# Mutating a nanobody against a winged helix-turn-helix regulator

The target is a winged helix-turn-helix transcriptional regulator from Bacteroidota.

Target sequence: MLTSKNPIDFRCSCAITSSLDILGDRWILVIIKQMLIEDVETFKDFLESPEAIATNVLTKRLKLLEEIGLITKSRRPGNNKTNYYHLTKEGLELTPVIVDLAIWSHDNLRTLNPTIGDYEELEHIKSNKAAYCQKLIKNYQEKLTPQ

Starting nanobody, numbered sequentially rather than by an antibody scheme: QVQLQESGGGLVQAGGSLRLSCAASERNGRFHYMGWFRQGPGKEREFAAAINLDLEIGYYADSVKGRFTISRDNDKNTVYLQMNSLKPDDTAVYYCAATKRWLDNIRPNADKYDYWGQGTQVTVSS

This is the structural model for those sequences.
Amino acid sequence: MLTSKNPIDFRCSCAITSSLDILGDRWILVIIKQMLIEDVETFKDFLESPEAIATNVLTKRLKLLEEIGLITKSRRPGNNKTNYYHLTKEGLELTPVIVDLAIWSHDNLRTLNPTIGDYEELEHIKSNKAAYCQKLIKNYQEKLTPQ
Amino acid sequence: QVQLQESGGGLVQAGGSLRLSCAASERNGRFHYMGWFRQGPGKEREFAAAINLDLEIGYYADSVKGRFTISRDNDKNTVYLQMNSLKPDDTAVYYCAATKRWLDNIRPNADKYDYWGQGTQVTVSS
């Protein structure tokens, strides 16, 4: 459960609408996908991603995500200049949402965006989505134990 | 800086076999695909094979299907390309490639791979 220093003015008591008060902009789920899937950890790497987020937008979104407890920020010993961002347990619980967005977009948006290909992989993912999500989460958690 | 290092290239007679290896220089986070592209003399670089590392499913160009097998080492970010029944047309520099991109028309499209090795020469004599 998120430990909230409530920076959000939620519009109503509906659970779906409340989630969209956080997740319903163009960038929050992109940032989470970049961390979960593409192993992005630093401000520089977020800026260099193909989605091309602007610096001021990234700053505000990372601050929000940290304040509501979906990510953490840390520094490595001997490096006071670089922040490393990682998903919390609560952030990782959005994994099925990320996977379902990919499935829905593949199935419904290819006419509007024909650069979305026919990904054979999705049939394997759909057939056992829960196990696939757990594998993504497990692989993410394993990287958090540096060797 | 991620580096990919190929090994296993060399000279072999037609009908022979070689196994290529590609290892990441360090643990580099998590790749979703690794694969092999090749460039023969006077030809453009072409896709040979790729593996989805999450699903452990291999994908192959038609020209190598049935003869080449891509696999991975479960304990490492190392990928192997077993090349059997080699033909002179398989002569090429073989490049290992890797990407952290996901579900993005990756497999045959070289521009989707962000990490590349230096290449290893495979020469198949008649």

Every structure and outcome here came from computational prediction, and none was measured.

## Lys100His

Lys100His, in the nanobody's CDR3, was predicted to impair binding. The lysine had rested against the target's Glu38 and Asp39, forming a salt bridge with the latter, while the mutant could not be placed reliably on the target. Histidine is shorter and mostly uncharged at neutral pH, so it probably suited this acidic patch less well.

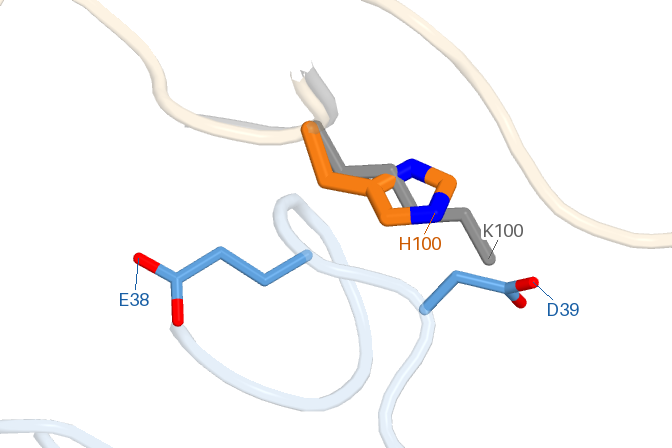
Lys100His beside the target's Glu38 and Asp39, with the old side chain in gray, the new one in orange and target residues in blue. Throughout, dashed lines are the polar contacts of just the one model drawn; only those that persist from model to model count as bonds in the text.

## Gly29Val

Predicted affinity decreased with Gly29Val in CDR1. The glycine had made no consistent contact with the target, and the mutant had no dependable binding pose, so contacts offered no explanation. Glycine can adopt backbone angles that valine resists, and the loop may have needed that freedom.

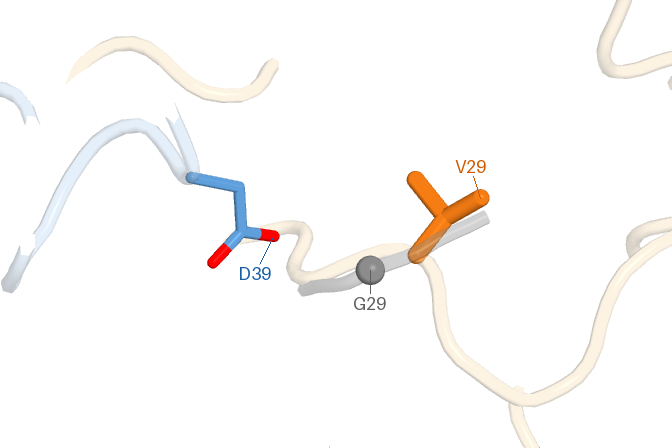
Gly29Val with the target's Asp39.

## His32Asn

His32Asn, also in CDR1, was predicted to improve binding. The histidine had leaned on the target's Ile37 and hydrogen-bonded to its backbone, and asparagine kept only the bond. Elsewhere, the nanobody's Asn52 gained contact with target Glu121, its Asn105 exchanged a hydrogen bond to Thr115 for one to Tyr119, and its Asp54 lost hold of Tyr132. The smaller amide may have preserved the useful bond while letting neighboring loops settle. This mutant became the working design.

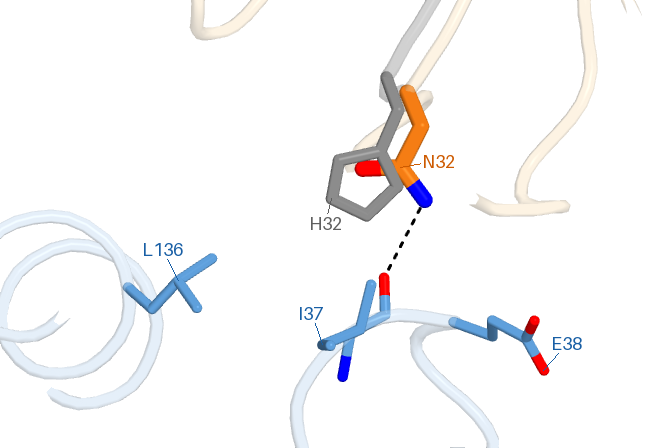
His32Asn near the target's Ile37, Glu38 and Leu136.

## Asp54Val, Leu103Gly, Asp104Ser and Asp114Gln

Combining Asp54Val in CDR2 with Leu103Gly, Asp104Ser and Asp114Gln in CDR3 gave a better predicted binder. Asp54 had touched the target's Lys135 and made a backbone hydrogen bond to it, whereas valine nestled against Tyr132, Lys135 and Leu136, a largely nonpolar surface. Gly103 gave up leucine's contacts with target Glu121 and Leu122 and only grazed Tyr119. Ser104 hydrogen-bonded to the backbone of target Ile116 and lay against Gly117 and Tyr119, where aspartate had hardly engaged. Position 114 made no steady contact either way.

The pose also shifted, giving the nanobody's Arg30 a salt bridge to target Asp39. Shedding negative charge may have helped against an acidic surface, but no single mutation could be credited. All four were carried forward.

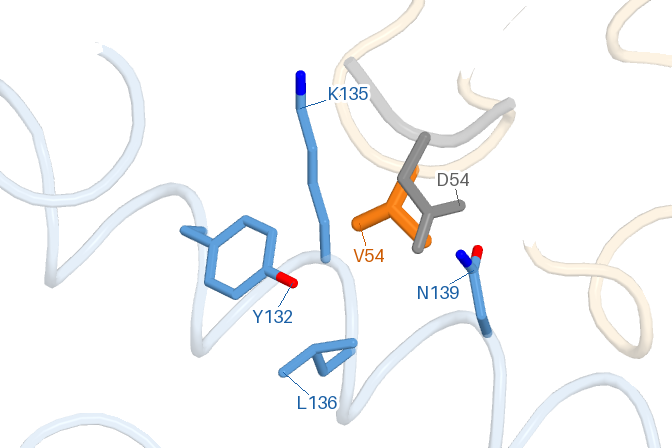
Asp54Val with the target's Tyr132, Lys135, Leu136 and Asn139.

## Leu55Arg

Predicted affinity was far lower for Leu55Arg in CDR2. Leucine had fitted among the target's Glu121, His124, Ile125 and Tyr132, and with arginine no trustworthy pose emerged. Despite the nearby glutamate, this site probably favored a compact hydrophobic group over a long, charged one that is costly to bury.

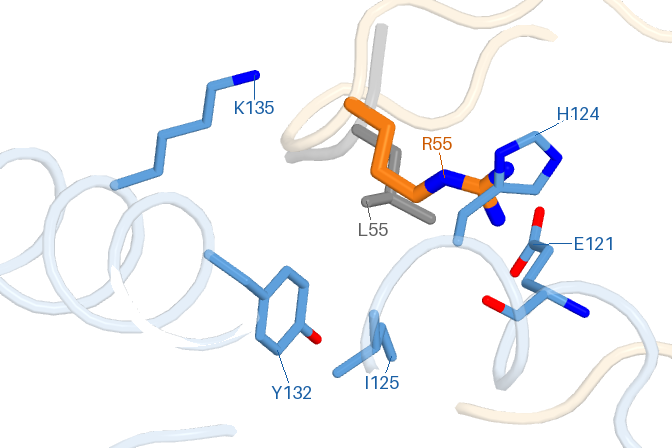
Leu55Arg laid onto the earlier design's pose, among the target's Glu121, His124, Ile125, Tyr132 and Lys135.

## Asn28Thr

Asn28Thr in CDR1 increased predicted affinity. Neither residue made a lasting contact with the target, so the interface did not explain the gain, although an effect on loop shape was possible. Thr28 joined the working design.

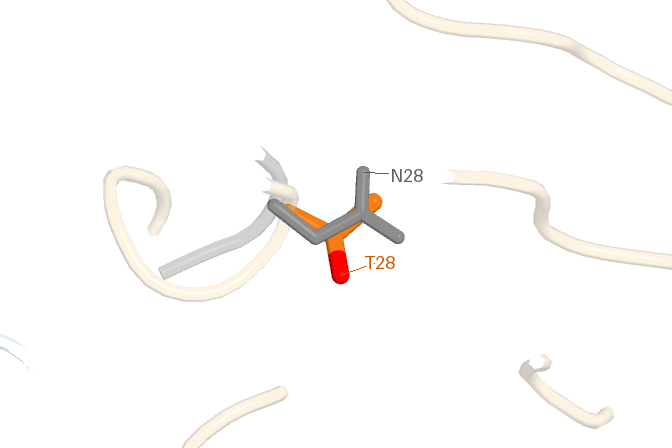
Asn28Thr, with no target residue close enough to be drawn.

## Asn52Gly

Asn52Gly in CDR2 made a poorer predicted binder. Asparagine had sat against the target's Glu121 and hydrogen-bonded to it, while glycine scarcely reached it. The nanobody's Tyr59 also lost its bond and contact with Glu121, and Ser104 lost its bond to target Ile116. The asparagine seemed to support a wider polar network around the glutamate.

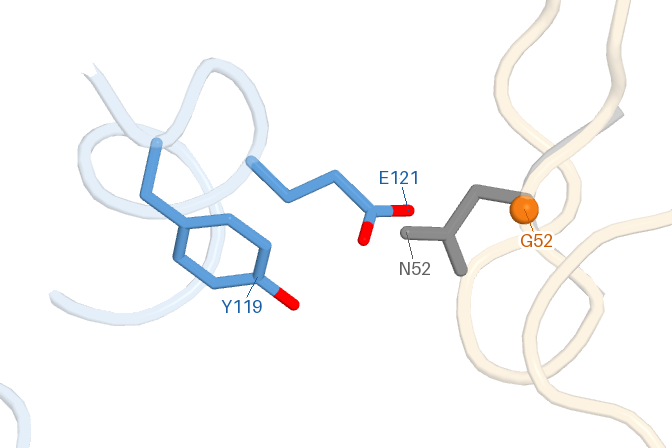
Asn52Gly near the target's Tyr119 and Glu121.

## Asn32His, Val54Ile, Ser104Trp and Gln114Ala

Together, Asn32His, Val54Ile, Ser104Trp and Gln114Ala were predicted to impair binding severely. Back at position 32, histidine now missed the backbone of target Ile37 and merely brushed Tyr119. Ile54 kept contact with the target's Tyr132 and Leu136 but not Lys135. Trp104 traded serine's hydrogen bond for packing against target His106, Ile116 and Tyr119, and the nanobody's Trp102 lost its packing with Tyr119. Position 114 stayed out of contact. The lost bond to Ile37 was a plausible cause, though the mutations could not be separated.

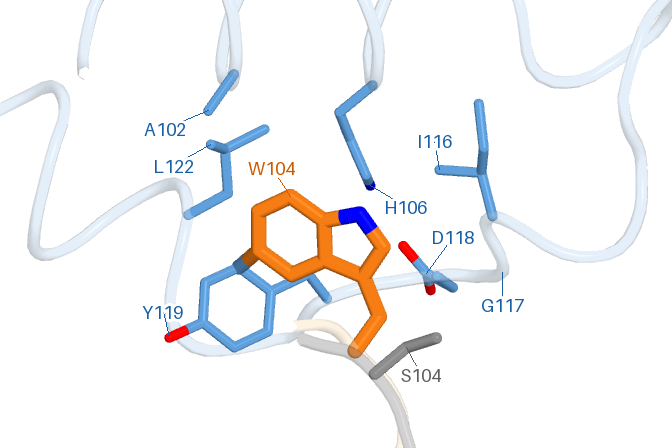
Ser104Trp with target residues including His106, Ile116 and Tyr119.

## Asn32Ala

With Asn32Ala alone, predicted affinity decreased sharply. Alanine has no polar side chain to replace the hydrogen bond to the target's Ile37 backbone, and it made no stable contact. The nanobody's Trp102 also lost its packing against target Tyr119 and its bond to Tyr132. New interactions, from Trp102 to target Glu121 and from Arg107 to target Asp118, did not compensate. Asn32 may therefore have helped to seat CDR3 as well as CDR1.

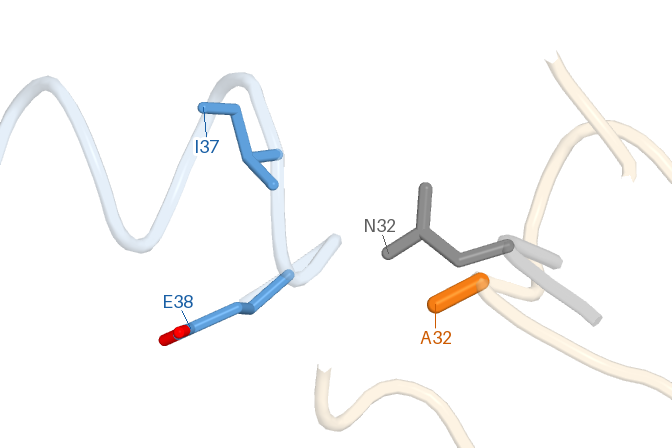
Asn32Ala beside the target's Ile37 and Glu38.

## Val54His

Val54His was predicted to impair binding. Histidine kept valine's contacts with the target's Tyr132 and Leu136, lost Lys135, and reached Asn139 with a new hydrogen bond. That bond was not enough, perhaps because a polar ring fitted the nonpolar patch less comfortably than valine did.

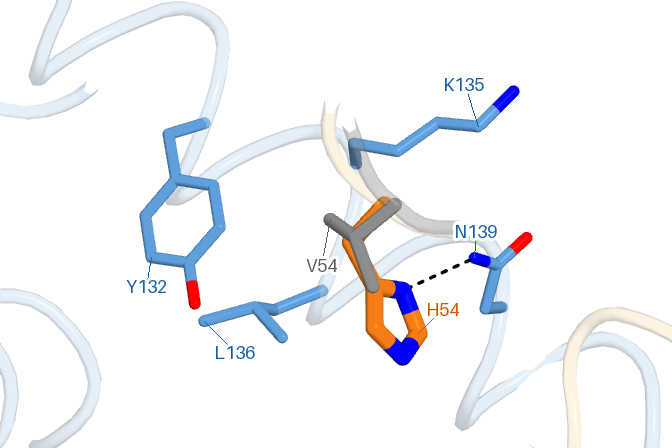
Val54His with the target's Tyr132, Lys135, Leu136 and Asn139.

## Ser104Val

Ser104Val left predicted affinity about the same. Serine had bonded to the backbone of target Ile116 and lain along Gly117, Asp118 and Tyr119, whereas valine just skimmed Gly117. The nanobody's Trp102 exchanged packing against target Ala102 and Tyr119 for contact with Glu38, and its Arg107 gained a salt bridge to Asp118. Serine's bond thus appeared dispensable, possibly because other contacts made up for it. The working design kept Ser104.

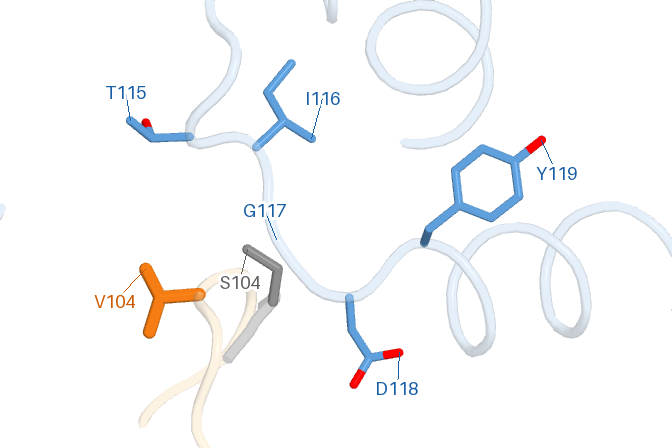
Ser104Val alongside the target's Thr115 through Tyr119.

## Asn32Val

Asn32Val was a much poorer predicted binder. The hydrogen bond to the target's Ile37 backbone disappeared, and valine made only glancing contact with that residue. Valine is close to asparagine in size, so this result, alongside alanine's, suggested that the position needed a hydrogen-bonding group more than bulk.

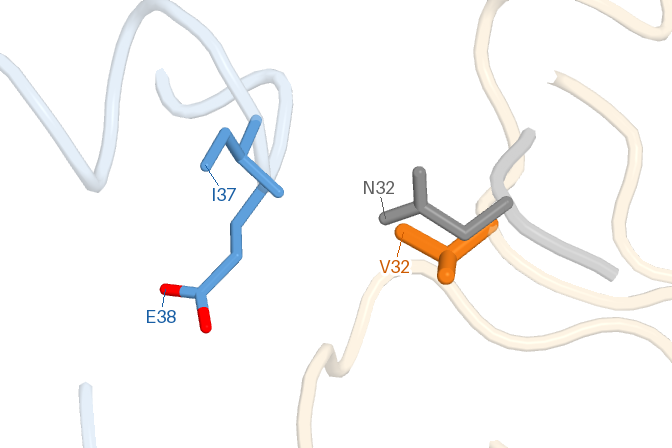
Asn32Val beside the target's Ile37 and Glu38.

## Tyr33Thr, Arg101Ser, Ser104Leu and Arg107Thr

Predicted affinity was far lower when Tyr33Thr in CDR1 was combined with Arg101Ser, Ser104Leu and Arg107Thr in CDR3. No reliable complex was obtained. Tyr33 had hydrogen-bonded to the target's Glu121, Arg107 had formed salt bridges with Glu120 and Glu121, and Ser104 had bonded to Ile116, while Arg101 had no regular partner. Threonines are short and uncharged, so weaker engagement of the glutamates was a likely contributor, though no mutation was tested alone.

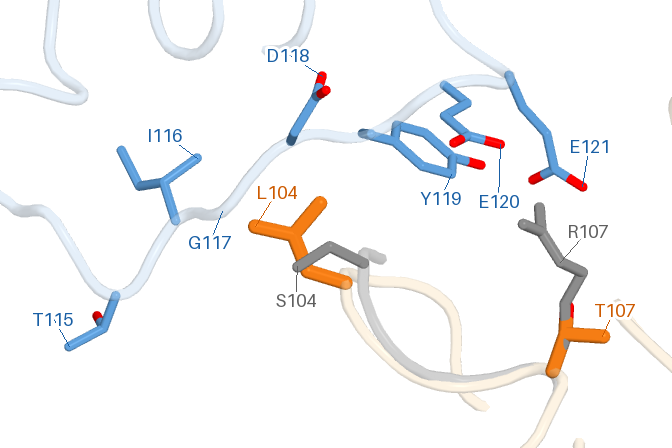
Ser104Leu and Arg107Thr laid onto the earlier design's pose, with target residues including Ile116, Tyr119, Glu120 and Glu121.

## Leu55Ile, Lys100Arg, Arg101Ala and Ser104Val

The mutant carrying Leu55Ile, Lys100Arg, Arg101Ala and Ser104Val showed a large decrease in predicted affinity. Ile55 retained the target's Glu121, His124 and Tyr132 but lost Ile125, and neighboring Val54 lost target Lys135. Arg100 preserved the salt bridge to target Asp39, position 101 still had no steady contact, and Val104 touched target Gly117 and Tyr119 without serine's bond.

These modest changes did not readily account for so large a drop. Since Ser104Val alone had been neutral, the cause probably lay in the other mutations or in their combination.

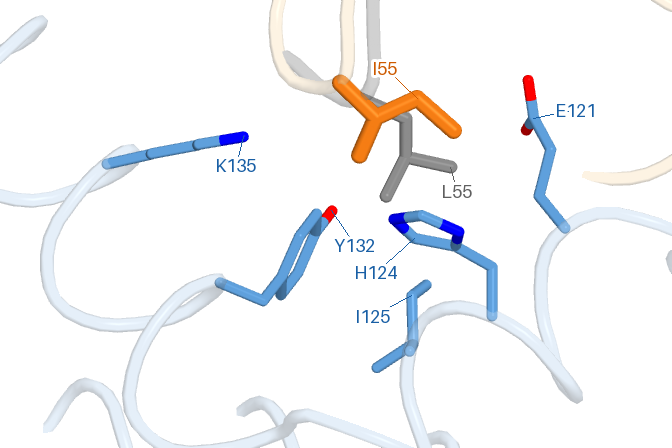
Leu55Ile among the target's Glu121, His124, Ile125, Tyr132 and Lys135.

## Trp102Leu

Trp102Leu in CDR3 was predicted to impair binding greatly. Tryptophan had packed against the target's Ile37, Ala102 and Tyr119, with hydrogen bonds to Tyr119 and Tyr132. The leucine mutant could not be positioned with confidence. Leucine is hydrophobic too, but it lacks the broad ring and polar NH that probably let tryptophan bridge these parts of the target.

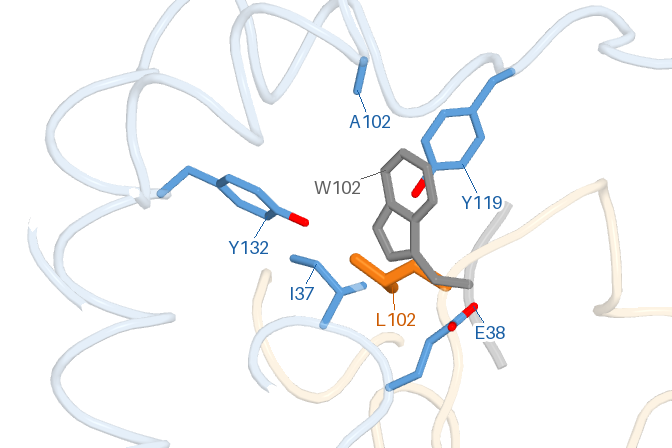
Trp102Leu laid onto the earlier design's pose, with the target's Ile37, Glu38, Ala102, Tyr119 and Tyr132.

## Asn52Thr

Predicted affinity was lower with Asn52Thr. Threonine still touched the target's Glu121 but no longer hydrogen-bonded to it, and the nanobody's Tyr59 lost its own bond to that glutamate, as it had with Gly52. Leu55 also slipped from target Ile125, and Trp102 lost its bond to Tyr132. The hydroxyl probably lacked the reach or geometry of asparagine's amide.

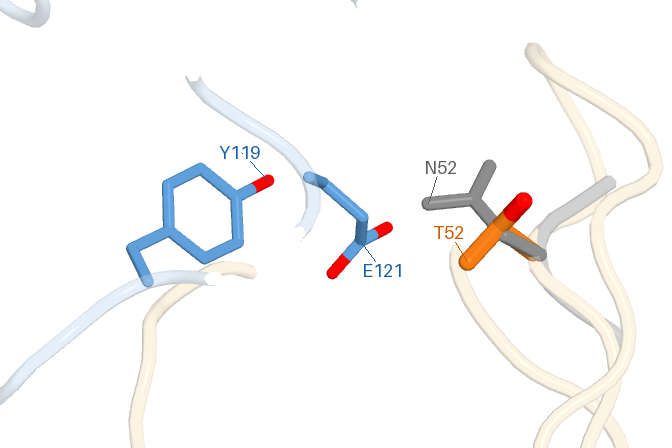
Asn52Thr near the target's Tyr119 and Glu121.

## Val54Ile, Leu55Pro, Ser104Trp and Arg107Gly

Val54Ile, Leu55Pro, Ser104Trp and Arg107Gly together yielded a poorer predicted binder. Ile54 added contact with the target's Asn139, but Pro55 lost His124 and Ile125. Trp104 again lay against target His106, Ile116 and Tyr119 without serine's bond, and Gly107 gave up the salt bridges to Glu120 and Glu121. The pose moved, taking the nanobody's Arg30 from target Asp39 and Glu41 toward Asn139 and Glu142. Lost packing and lost charge pairing could both have contributed.

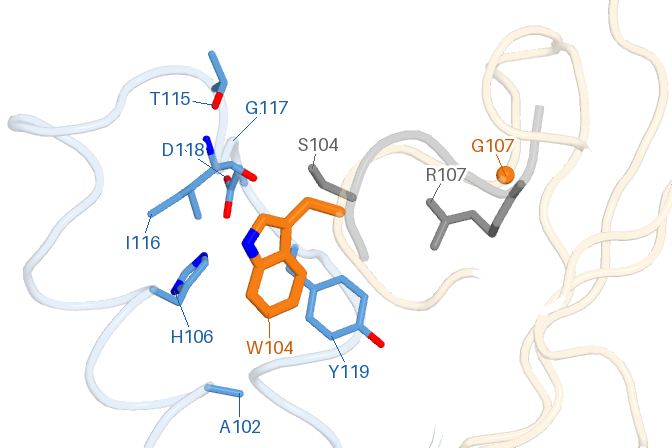
Ser104Trp and Arg107Gly with target residues including His106, Ile116, Asp118 and Tyr119.

## Arg27Tyr, Asn32Met, Leu55Tyr and Ile57Arg

Predicted affinity decreased steeply with Arg27Tyr and Asn32Met in CDR1 plus Leu55Tyr and Ile57Arg in CDR2. The mutant had no credible pose. Arg27 had only brushed the target's Glu142, but Asn32 had bonded to Ile37, Leu55 had filled the site by Ile125 and Tyr132, and Ile57 had rested on His124. Methionine could not be expected to replace the amide's bond, and the larger CDR2 side chains may have crowded the target helix, though their separate effects remained unknown.

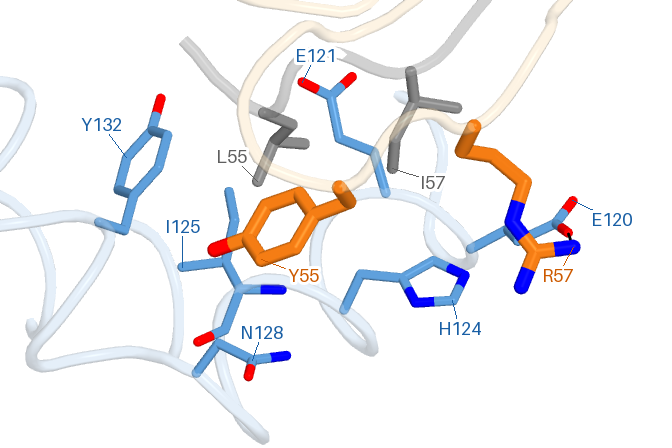
Leu55Tyr and Ile57Arg with target residues including Glu121, His124, Ile125 and Tyr132.

## What this target wants from a binder

The best design overall carried Asn28Thr, His32Asn, Asp54Val, Leu103Gly, Asp104Ser and Asp114Gln. It was a far better predicted binder than the starting nanobody, with a confidently modelled interface.

Final sequence: QVQLQESGGGLVQAGGSLRLSCAASERTGRFNYMGWFRQGPGKEREFAAAINLVLEIGYYADSVKGRFTISRDNDKNTVYLQMNSLKPDDTAVYYCAATKRWGSNIRPNADKYQYWGQGTQVTVSS

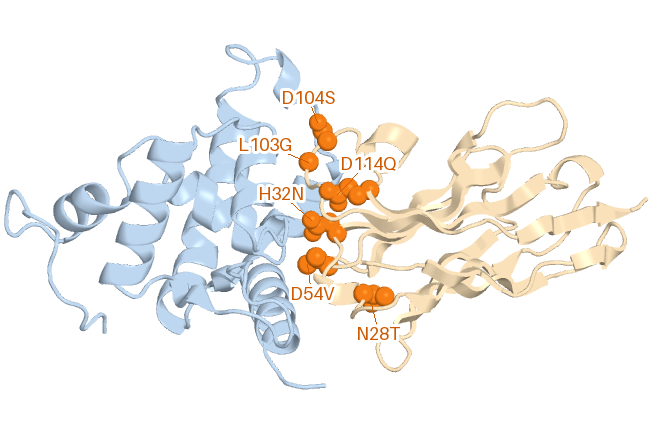
The final complex, with the target in pale blue, the nanobody in pale orange and side chains that differ from the start as orange spheres.

The predictions favored a hydrophobic core of large and compact side chains. The nanobody's Trp102 reached the target's Ile37, Ala102, Tyr119 and Tyr132, while Val54 and Leu55 covered the surface around Ile125, Tyr132 and Leu136, with Ile57 against His124.

Around that core, they favored well-placed hydrogen bonds and positive charge. Asparagine was preferred at nanobody position 32, facing the target's Ile37 backbone, and at 52, where it joined Tyr33 and Tyr59 around target Glu121. The nanobody's Lys100 and Arg30 met the acidic patch at target Asp39, and Arg107 paired with Glu120 and Glu121, although only Lys100 of these was mutated alone. Position 104 accepted either serine or valine.

The predictions argued against small nonpolar residues at 32, glycine or threonine at 52, histidine at 54 or 100, arginine at 55 and leucine at 102. They also favored Thr28 and Gly29, a reminder that loop residues without steady target contacts can still matter.